# Nanobody substitutions at the interface with a VanZ family protein

## The starting interface

The target is a VanZ family protein from Myxococcia, possibly a single domain of it, and the binder is a 113-residue nanobody. All structures and binding effects described here are predicted by computation rather than measured.

Target sequence: MSFAVPLSLRRQAGLYLVAATWMTALAVTLYPFRFELDVAAVSRIDWRVYYPRHNDRDLVLNLLMLMPLGAGWALWRSGRATITRIALEAAAIGVGTALLIESLQIFERVRFPQLADVWRNGVGCIFGAVVVAWLVSRVRAR

Starting nanobody: QVQLQESGGGLVQPGGSLRLSCAASGTLSDLAALGWYRQAPGKERELVASINSFRGPYYAESVEGRFTISRDNVKNTLYLQMNSLKPEDTAMYYCRDFQRNSWGQGTQVTVSS

This is the structural model for those sequences.
């Protein structure tokens, strides 16, 4: 697959991918959007950063959920930042998005916030960003 | 309206196993989140395990690795497989539908020698 599209189109596709992924992640993780103010809800938070027994499907889905967010960010930023800088930015965006989602889930009775999801989403976001930034650098070096 | 009926409780020796069942009167796949709670004498009701349509199962730290929650949408049944049972697992166990905030009547589990 060639990445030899015009620079403005590549960056535009990156921004679209960021926006679409962000909106999709919020929709999927917060559906059915039944928010209730109940201070006792904080007792449903799973504070474990590391969760030794894990459903393999859930782990994979959490790692994949924000990969397109990182990929889109890398498409937007490549050529204007180093891969290291892009990875750090993707970490901040991925973790920030995951924290927002988990914080909102506190107020949904059918959702169970998990601190471990934050780092899983962040790693996925970083991975997507690094892979795309690397691929773009290979195309540009020609 | 979904109604929940627990079964499978009983008396068991330490180290033994029990499988709790929670039958739903409606289609289980319509329920976004289900869970098992337990209440020991003199203690508050606590969440033991939960499962929902949006992510994999959650387990309380005290039962991690010993209990397994699952659901069978064909049979409209939620299960709790309890292995390596300890006397401190003795409690009334309740099934909960988080979407409708409704509870079953409970089933007693007693672990004693």
């Amino acid at each position: 697959m060639s990445f030899a599209v015009p620079l403005s189109l590549r960056r535009q596709a990156g921004l679209y991918l960021v926006a679409a992924t962000w909106m999709t992640a919020l929709a999927v993780t917060l559906y059915p959007f039944r928010f209730e103010l109940d201070v006792a809800a904080v007792s449903r938070i799973d504070w474990r950063v590391y969760y030794p027994r894990h459903n393999d499907r859930d782990l994979v889905l959490n790692l994949l959920m924000l990969m397109p967010l990182g990929a889109g960010w890398a498409l937007w930023r490549s050529g204007r930042a180093t891969i290291t800088r892009i990875a750090l930015e993707a970490a901040a965006i991925g973790v920030g998005t995951a924290l927002l989602i988990e914080s909102l889930q506190i107020f949904e009775r059918v959702r169970f916030p998990q601190l471990a999801d934050v780092w899983r989403n962040g790693v996925g976001c970083i991975f997507g960003a690094v892979v795309v930034a690397w691929l773009v650098s290979r195309v540009r070096a020609r | 309206q979904v109604q929940l009926q627990e079964s499978g409780g009983g008396l068991v020796q330490p180290g033994g196993s029990l499988r709790l069942s929670c039958a739903a009167s409606g289609t289980l796949s319509d329920l976004a989140a289900l869970g098992w709670y337990r209440q020991a004498p003199g203690k508050e009701r606590e969440l033991v395990a939960s499962i929902n349509s949006f992510r994999g199962p959650y387990y309380a730290e005290s039962v991690e690795g010993r209990f397994t929650i699952s659901r069978d949408n064909v049979k409209n049944t939620l299960y709790l497989q309890m292995n390596s049972l300890k006397p401190e697992d003795t409690a009334m166990y309740y099934c909960r539908d988080f979407q409708r905030n409704s509870w079953g009547q409970g089933t007693q589990v007693t672990v004693s020698s």

Numbering runs sequentially along each chain and follows no antibody scheme. The nanobody sits mainly on target loops, with all three of its binding loops (CDR1 to CDR3) meeting the stretch from Arg109 to Phe112. CDR2 also forms polar contacts with target Arg48, Tyr51, Asp58, Gln105 and Asp117, while framework residues reach target Arg48, Arg53 and Phe112.

Each round makes substitutions in the binder and compares the result with the baseline, the best design up to that point.

## CDR2 and CDR3 around the Arg109 loop

Round 1 introduces Ser50Phe/Arg55Leu in CDR2. Ser50 rests against target Phe112, and Arg55 forms a hydrogen bond with target Gln105 and a salt bridge with target Asp117. The pair is predicted to be harmful and is dropped. No reliable binding pose emerges. Leucine cannot replace arginine's polar bonds and phenylalanine may crowd the serine's site, so either could be responsible.

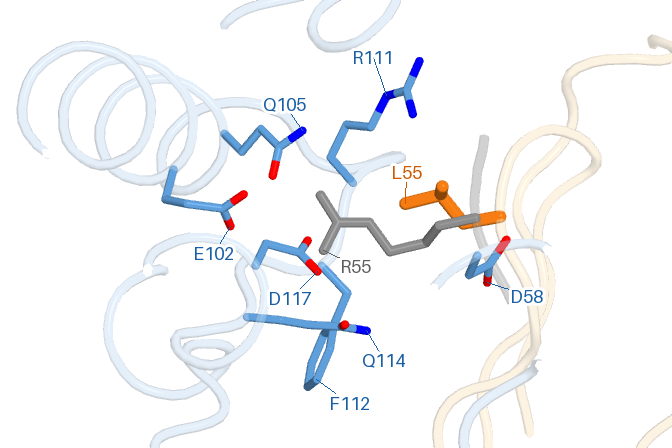
Arg55Leu near target Asp58, Gln105, Gln114 and Asp117, with the old side chain gray, the new one orange and target residues blue. The close-ups each come from a single predicted structure, whose polar contacts are dashed; only those that persist from model to model count as bonds in the text.

Round 2 makes Asn101Ser in CDR3, where the asparagine lies against target Arg109. Predicted binding is reduced, so Asn101 stays. The variant cannot be placed on the target with confidence, perhaps because the shorter serine gives up contact with the arginine.

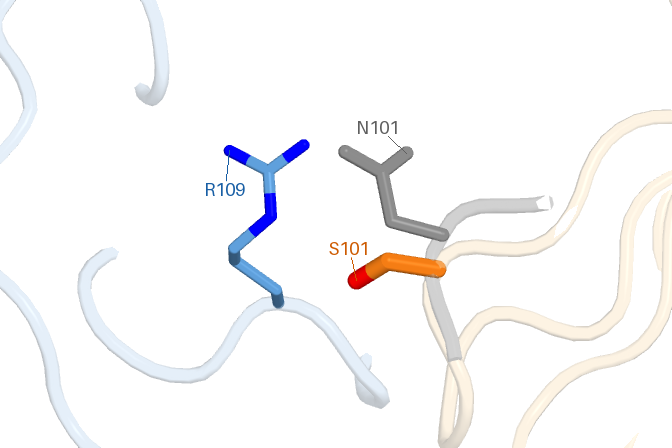
Asn101Ser beside target Arg109.

In round 3, Gln99Tyr replaces a CDR3 residue that touches target Val110. The substitution is predicted to be beneficial and enters the baseline. Tyrosine keeps that contact, packs against and hydrogen-bonds to target Arg34, and makes a backbone hydrogen bond with target Arg109. A ring with a polar tip plausibly suits a site between valine and arginine. Elsewhere, binder Leu31 meets target Tyr31, and binder Arg55 gains a salt bridge to target Asp58 while approaching the like-charged target Arg120.

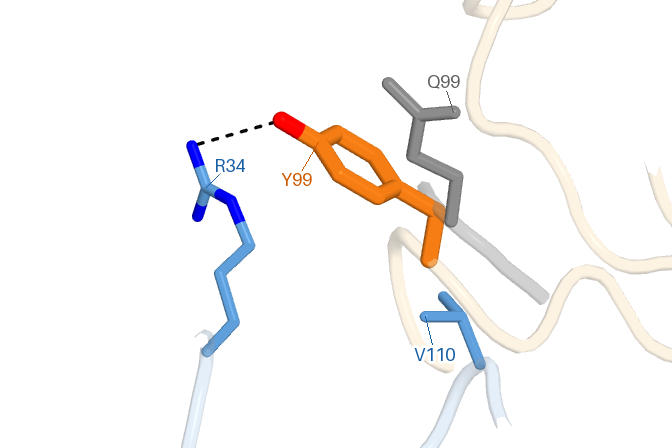
Gln99Tyr with target Arg34 and Val110.

Round 4 reverses a CDR3 charge with Arg96Glu, at a position close to the positively charged target Arg109. This is predicted to be deleterious, and the arginine is retained. The resulting pose is uncertain. Target Asp38 is also nearby, so glutamate may trade one repulsion for another while giving up a useful positive charge.

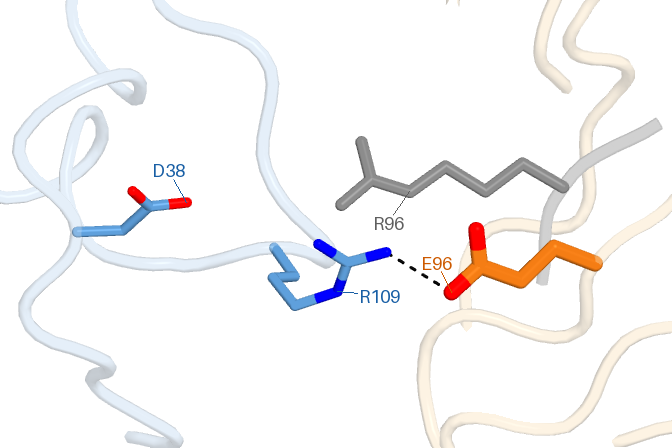
Arg96Glu near target Asp38 and Arg109.

## The aromatic contacts of CDR2 and CDR3

Round 5 combines Asn52Pro/Phe54Val in CDR2. Asn52 only grazes target Val110 and Phe112, whereas Phe54 lies against target Val110 and Arg111. Predicted binding falls, and neither substitution is kept. With no dependable pose, the cause is open: valine offers less packing surface than the ring, and proline may distort the loop.

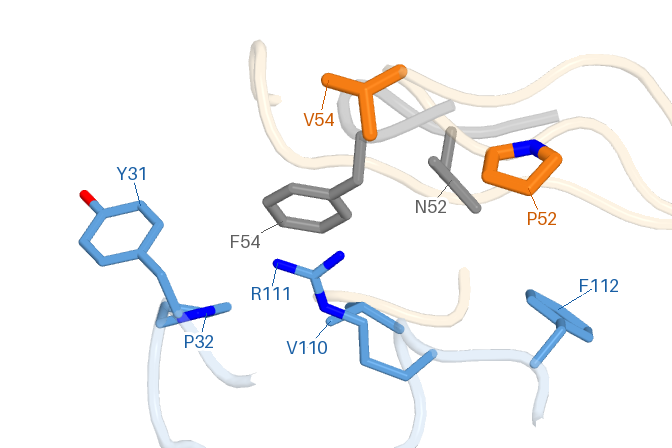
Asn52Pro/Phe54Val near target Tyr31, Val110, Arg111 and Phe112.

Round 6 stays in CDR2 with Ser53Val/Tyr58Phe. Ser53 has no consistent target contact, and Tyr58 leans on target Asp46. Together they are predicted to be helpful, and both are carried forward. Val53 likewise makes no stable contact, Phe58 still meets Asp46, and binder Arg55 is no longer close to target Arg120. Less repulsion may contribute, but the contacts do not clearly explain the gain or assign it to either substitution.

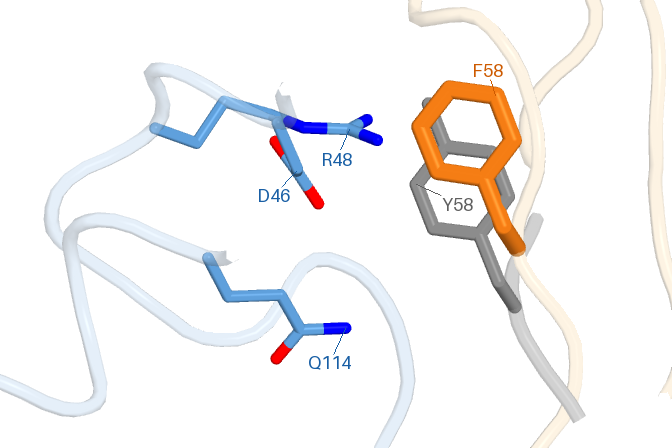
Tyr58Phe with target Asp46, Arg48 and Gln114.

Round 7 applies Tyr99Gln, removing the ring that contacts target Arg34 and Val110. The reversion is predicted to be harmful, leaving tyrosine in the baseline. Glutamine keeps the Val110 contact and the backbone bond to target Arg109 but no longer engages Arg34. Binder Phe54 also loses target Val110, and binder Glu64 loses target Pro52. In this background, tyrosine's reach to Arg34 seems to help settle the interface.

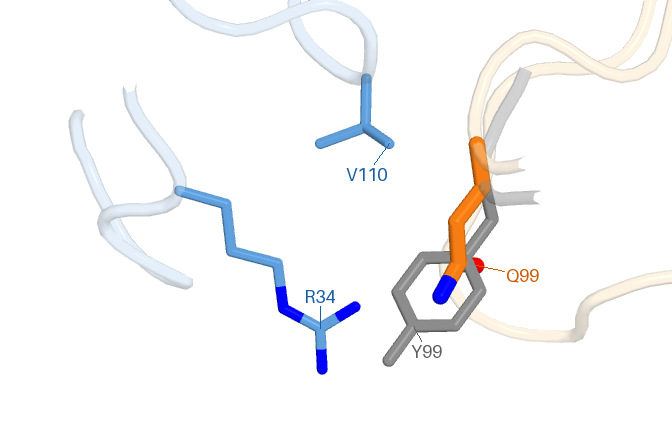
Tyr99Gln with target Arg34 and Val110.

Round 8 pairs substitutions in two loops, Pro57Asp/Phe98Leu. Pro57 has no lasting target contact, while Phe98 packs against target Arg44, Arg109 and Phe112 and makes a backbone hydrogen bond with Arg109. Predicted binding is sharply reduced, and the pair is discarded. No trustworthy pose is found. Losing a ring well suited to arginine and aromatic neighbors could explain this, as could loosening CDR2 by removing its proline.

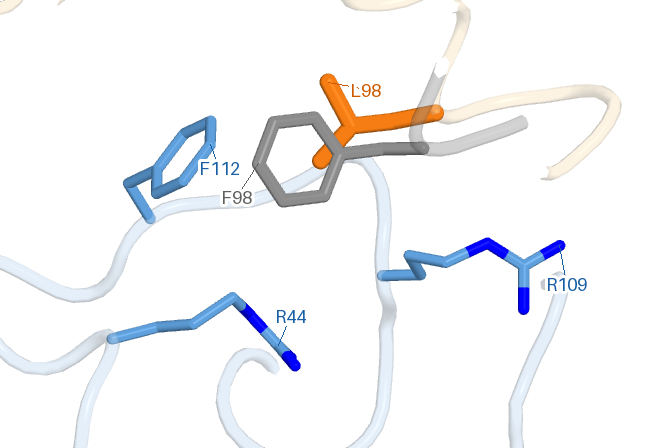
Phe98Leu among target Arg44, Arg109 and Phe112.

Round 9 tests Tyr59Leu/Arg96Tyr. Tyr59 lies against target Arg53 and makes a backbone hydrogen bond with target Arg48, and Arg96 remains near target Arg109. The combination is predicted to be strongly deleterious and is set aside. Leu59 keeps the backbone bond but loses Arg53. Tyr96 hydrogen-bonds to Arg109, and binder Glu64 gains a salt bridge with Arg48. However, binder Phe54 leaves target Val110, and binder Tyr99 loses its backbone bond to Arg109. The new bonds apparently fail to offset these losses, for which either substitution may be to blame.

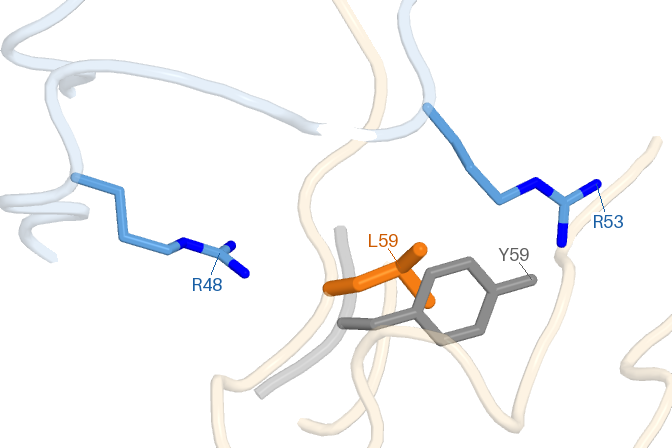
Tyr59Leu beside target Arg48 and Arg53.

Round 10 makes Phe54Leu alone, where the ring contacts target Tyr31, Val110 and Arg111. Predicted binding is reduced, and phenylalanine remains. Leucine merely brushes target Tyr31, Arg57 and Arg111. Binder Asn52 gains a hydrogen bond to the Val110 backbone and binder Glu64 a salt bridge with target Arg48, but binder Arg55 loses target Gln114 and Glu64 loses target Pro52. The site probably calls for a broad, flat ring rather than just a hydrophobic side chain.

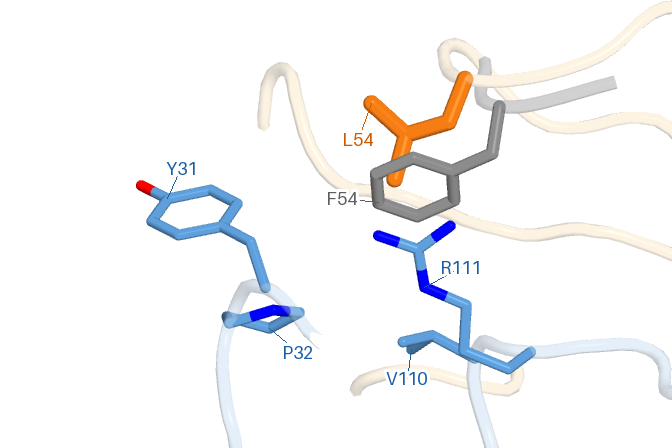
Phe54Leu near target Tyr31, Val110 and Arg111.

## CDR1 and the neighboring loops

Round 11 introduces Leu28Ile/Leu31Ser in CDR1. Leu28 makes no regular target contact, and Leu31 touches target Tyr31. Predicted binding is improved, and the pair joins the baseline. Neither new residue holds a target contact. Binder Leu47 now meets target Ser43 and binder Arg96 packs against target Arg109, although binder Tyr99 loses its hydrogen bond to target Arg34. The benefit may be indirect, through loop shape or how the binder sits, and cannot be credited to one substitution.

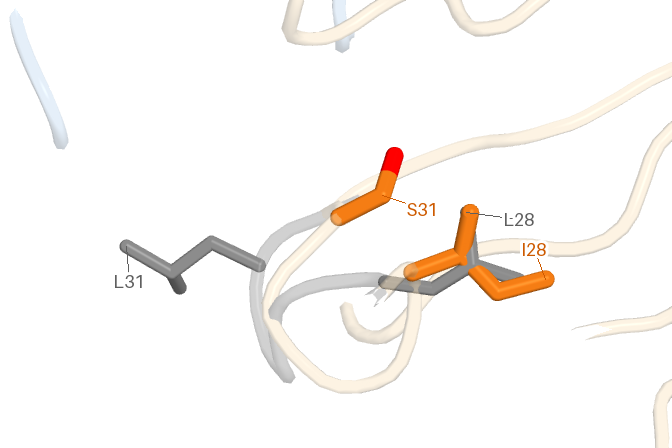
Leu28Ile/Leu31Ser, with the old binder laid onto the new pose and no target residue close enough to draw.

Round 12 places Asn52Trp/Phe54Glu in CDR2, where Asn52 contacts target Phe112 and Phe54 contacts target Val110 and Arg111. These are predicted to be very harmful and are not adopted. Trp52 packs against Arg111 and Phe112, but Glu54 hardly reaches target Arg57 and Asp58. Binder Ala32 and Ala33 both lose Val110, and binder Gly56 loses its backbone bond to target Asp58. Tryptophan's bulk, the exchange of a ring for a charge, or both may displace the loops.

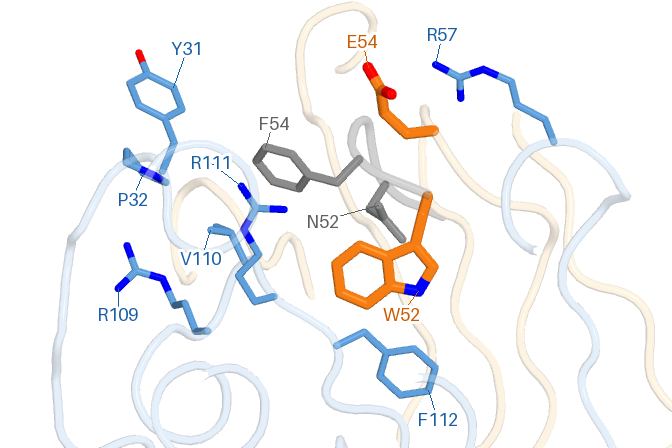
Asn52Trp/Phe54Glu near target Arg57, Val110, Arg111 and Phe112.

In round 13, Ala32Met lengthens a CDR1 side chain that touches target Val110. It is predicted to be helpful and becomes part of the baseline. Methionine spans target Tyr31, Pro32 and Val110, and binder Tyr99 regains its hydrogen bond to target Arg34. The flexible, nonpolar chain likely covers hydrophobic surface that alanine cannot reach.

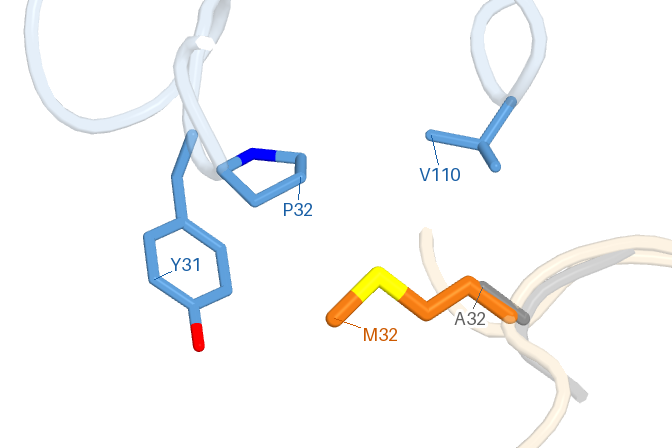
Ala32Met with target Tyr31, Pro32 and Val110.

Round 14 makes Gly56Phe at a CDR2 position whose backbone hydrogen-bonds to target Asp58. Predicted binding drops steeply, so glycine stays. The variant has no well-defined pose. There may be no room for a ring, or the loop may need a backbone shape that glycine adopts most easily.

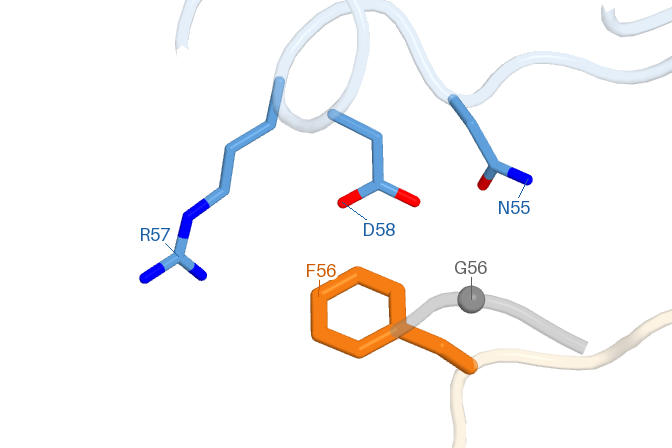
Gly56Phe laid onto the earlier design's pose, near target Asn55, Arg57 and Asp58.

Round 15 combines Met32Leu/Tyr99Gln. Met32 contacts target Tyr31, Pro32 and Val110, while Tyr99 engages target Arg34, Arg109 and Val110. The pair is predicted to be roughly neutral, and the baseline stands. Leucine keeps Pro32 and Val110, and glutamine keeps Val110 and the backbone bond to Arg109. The lost Tyr31 and Arg34 contacts carry no evident cost, in contrast to the reversion in round 7. Leucine may compensate, or the intervening CDR1 changes may make tyrosine less important.

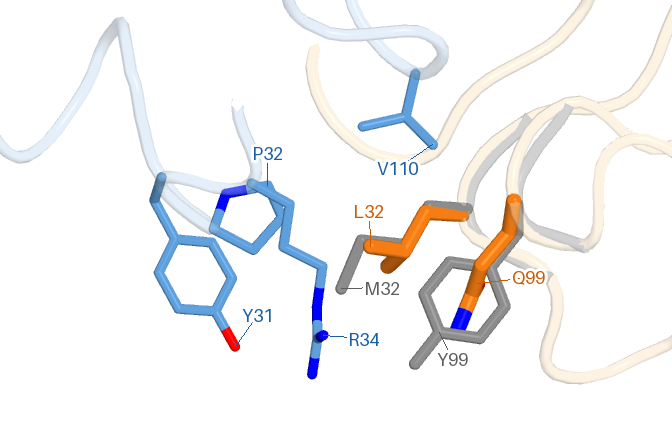
Met32Leu/Tyr99Gln with target Tyr31, Pro32, Arg34 and Val110.

## The resulting interface

The best design is that of round 13, carrying Leu28Ile/Leu31Ser/Ala32Met/Ser53Val/Tyr58Phe/Gln99Tyr. Its predicted binding is greatly improved over the start, and its interface is modelled with confidence.

Final nanobody: QVQLQESGGGLVQPGGSLRLSCAASGTISDSMALGWYRQAPGKERELVASINVFRGPFYAESVEGRFTISRDNVKNTLYLQMNSLKPEDTAMYYCRDFYRNSWGQGTQVTVSS

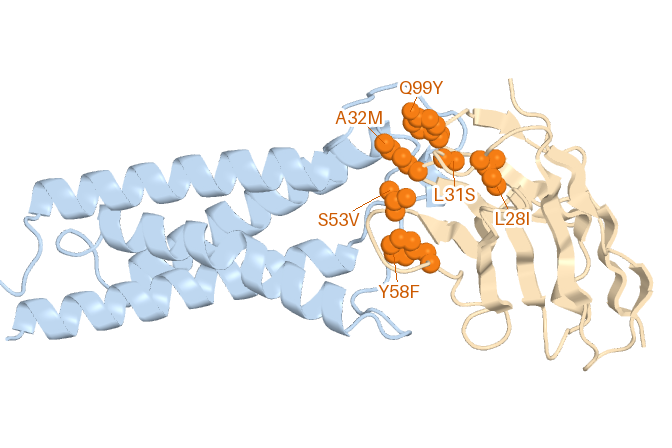
The final complex, with the target pale blue, the binder pale orange and side chains that differ from the start as orange spheres.

The predictions favor a binder that surrounds target Arg109 to Phe112 with aromatic and nonpolar side chains. Binder position 54 prefers phenylalanine against target Tyr31, Val110 and Arg111. Phe98 appears important too, though it is only changed as part of a pair. Position 32 favors a longer hydrophobic residue such as methionine, reaching target Pro32 and Val110. Tyrosine at 99 adds contact with target Arg34, with a benefit that depends on the surrounding sequence.

Around this core, the predictions favor keeping binder Gly56 for its backbone bond to target Asp58, Asn101 against target Arg109, and Arg96, which forms a salt bridge with target Asp38 in the final model despite neighboring arginines. Binder Arg55, paired with target Asp117, and Tyr59, against target Arg53, also seem worth retaining, although neither is tested alone.

The changes to avoid, by these predictions, are a smaller nonaromatic residue at 54, a bulky one at 56, an acid at 96 and serine at 101. Large rings at 50 or 52 and proline at 52 are suspect, on the weaker evidence of paired substitutions.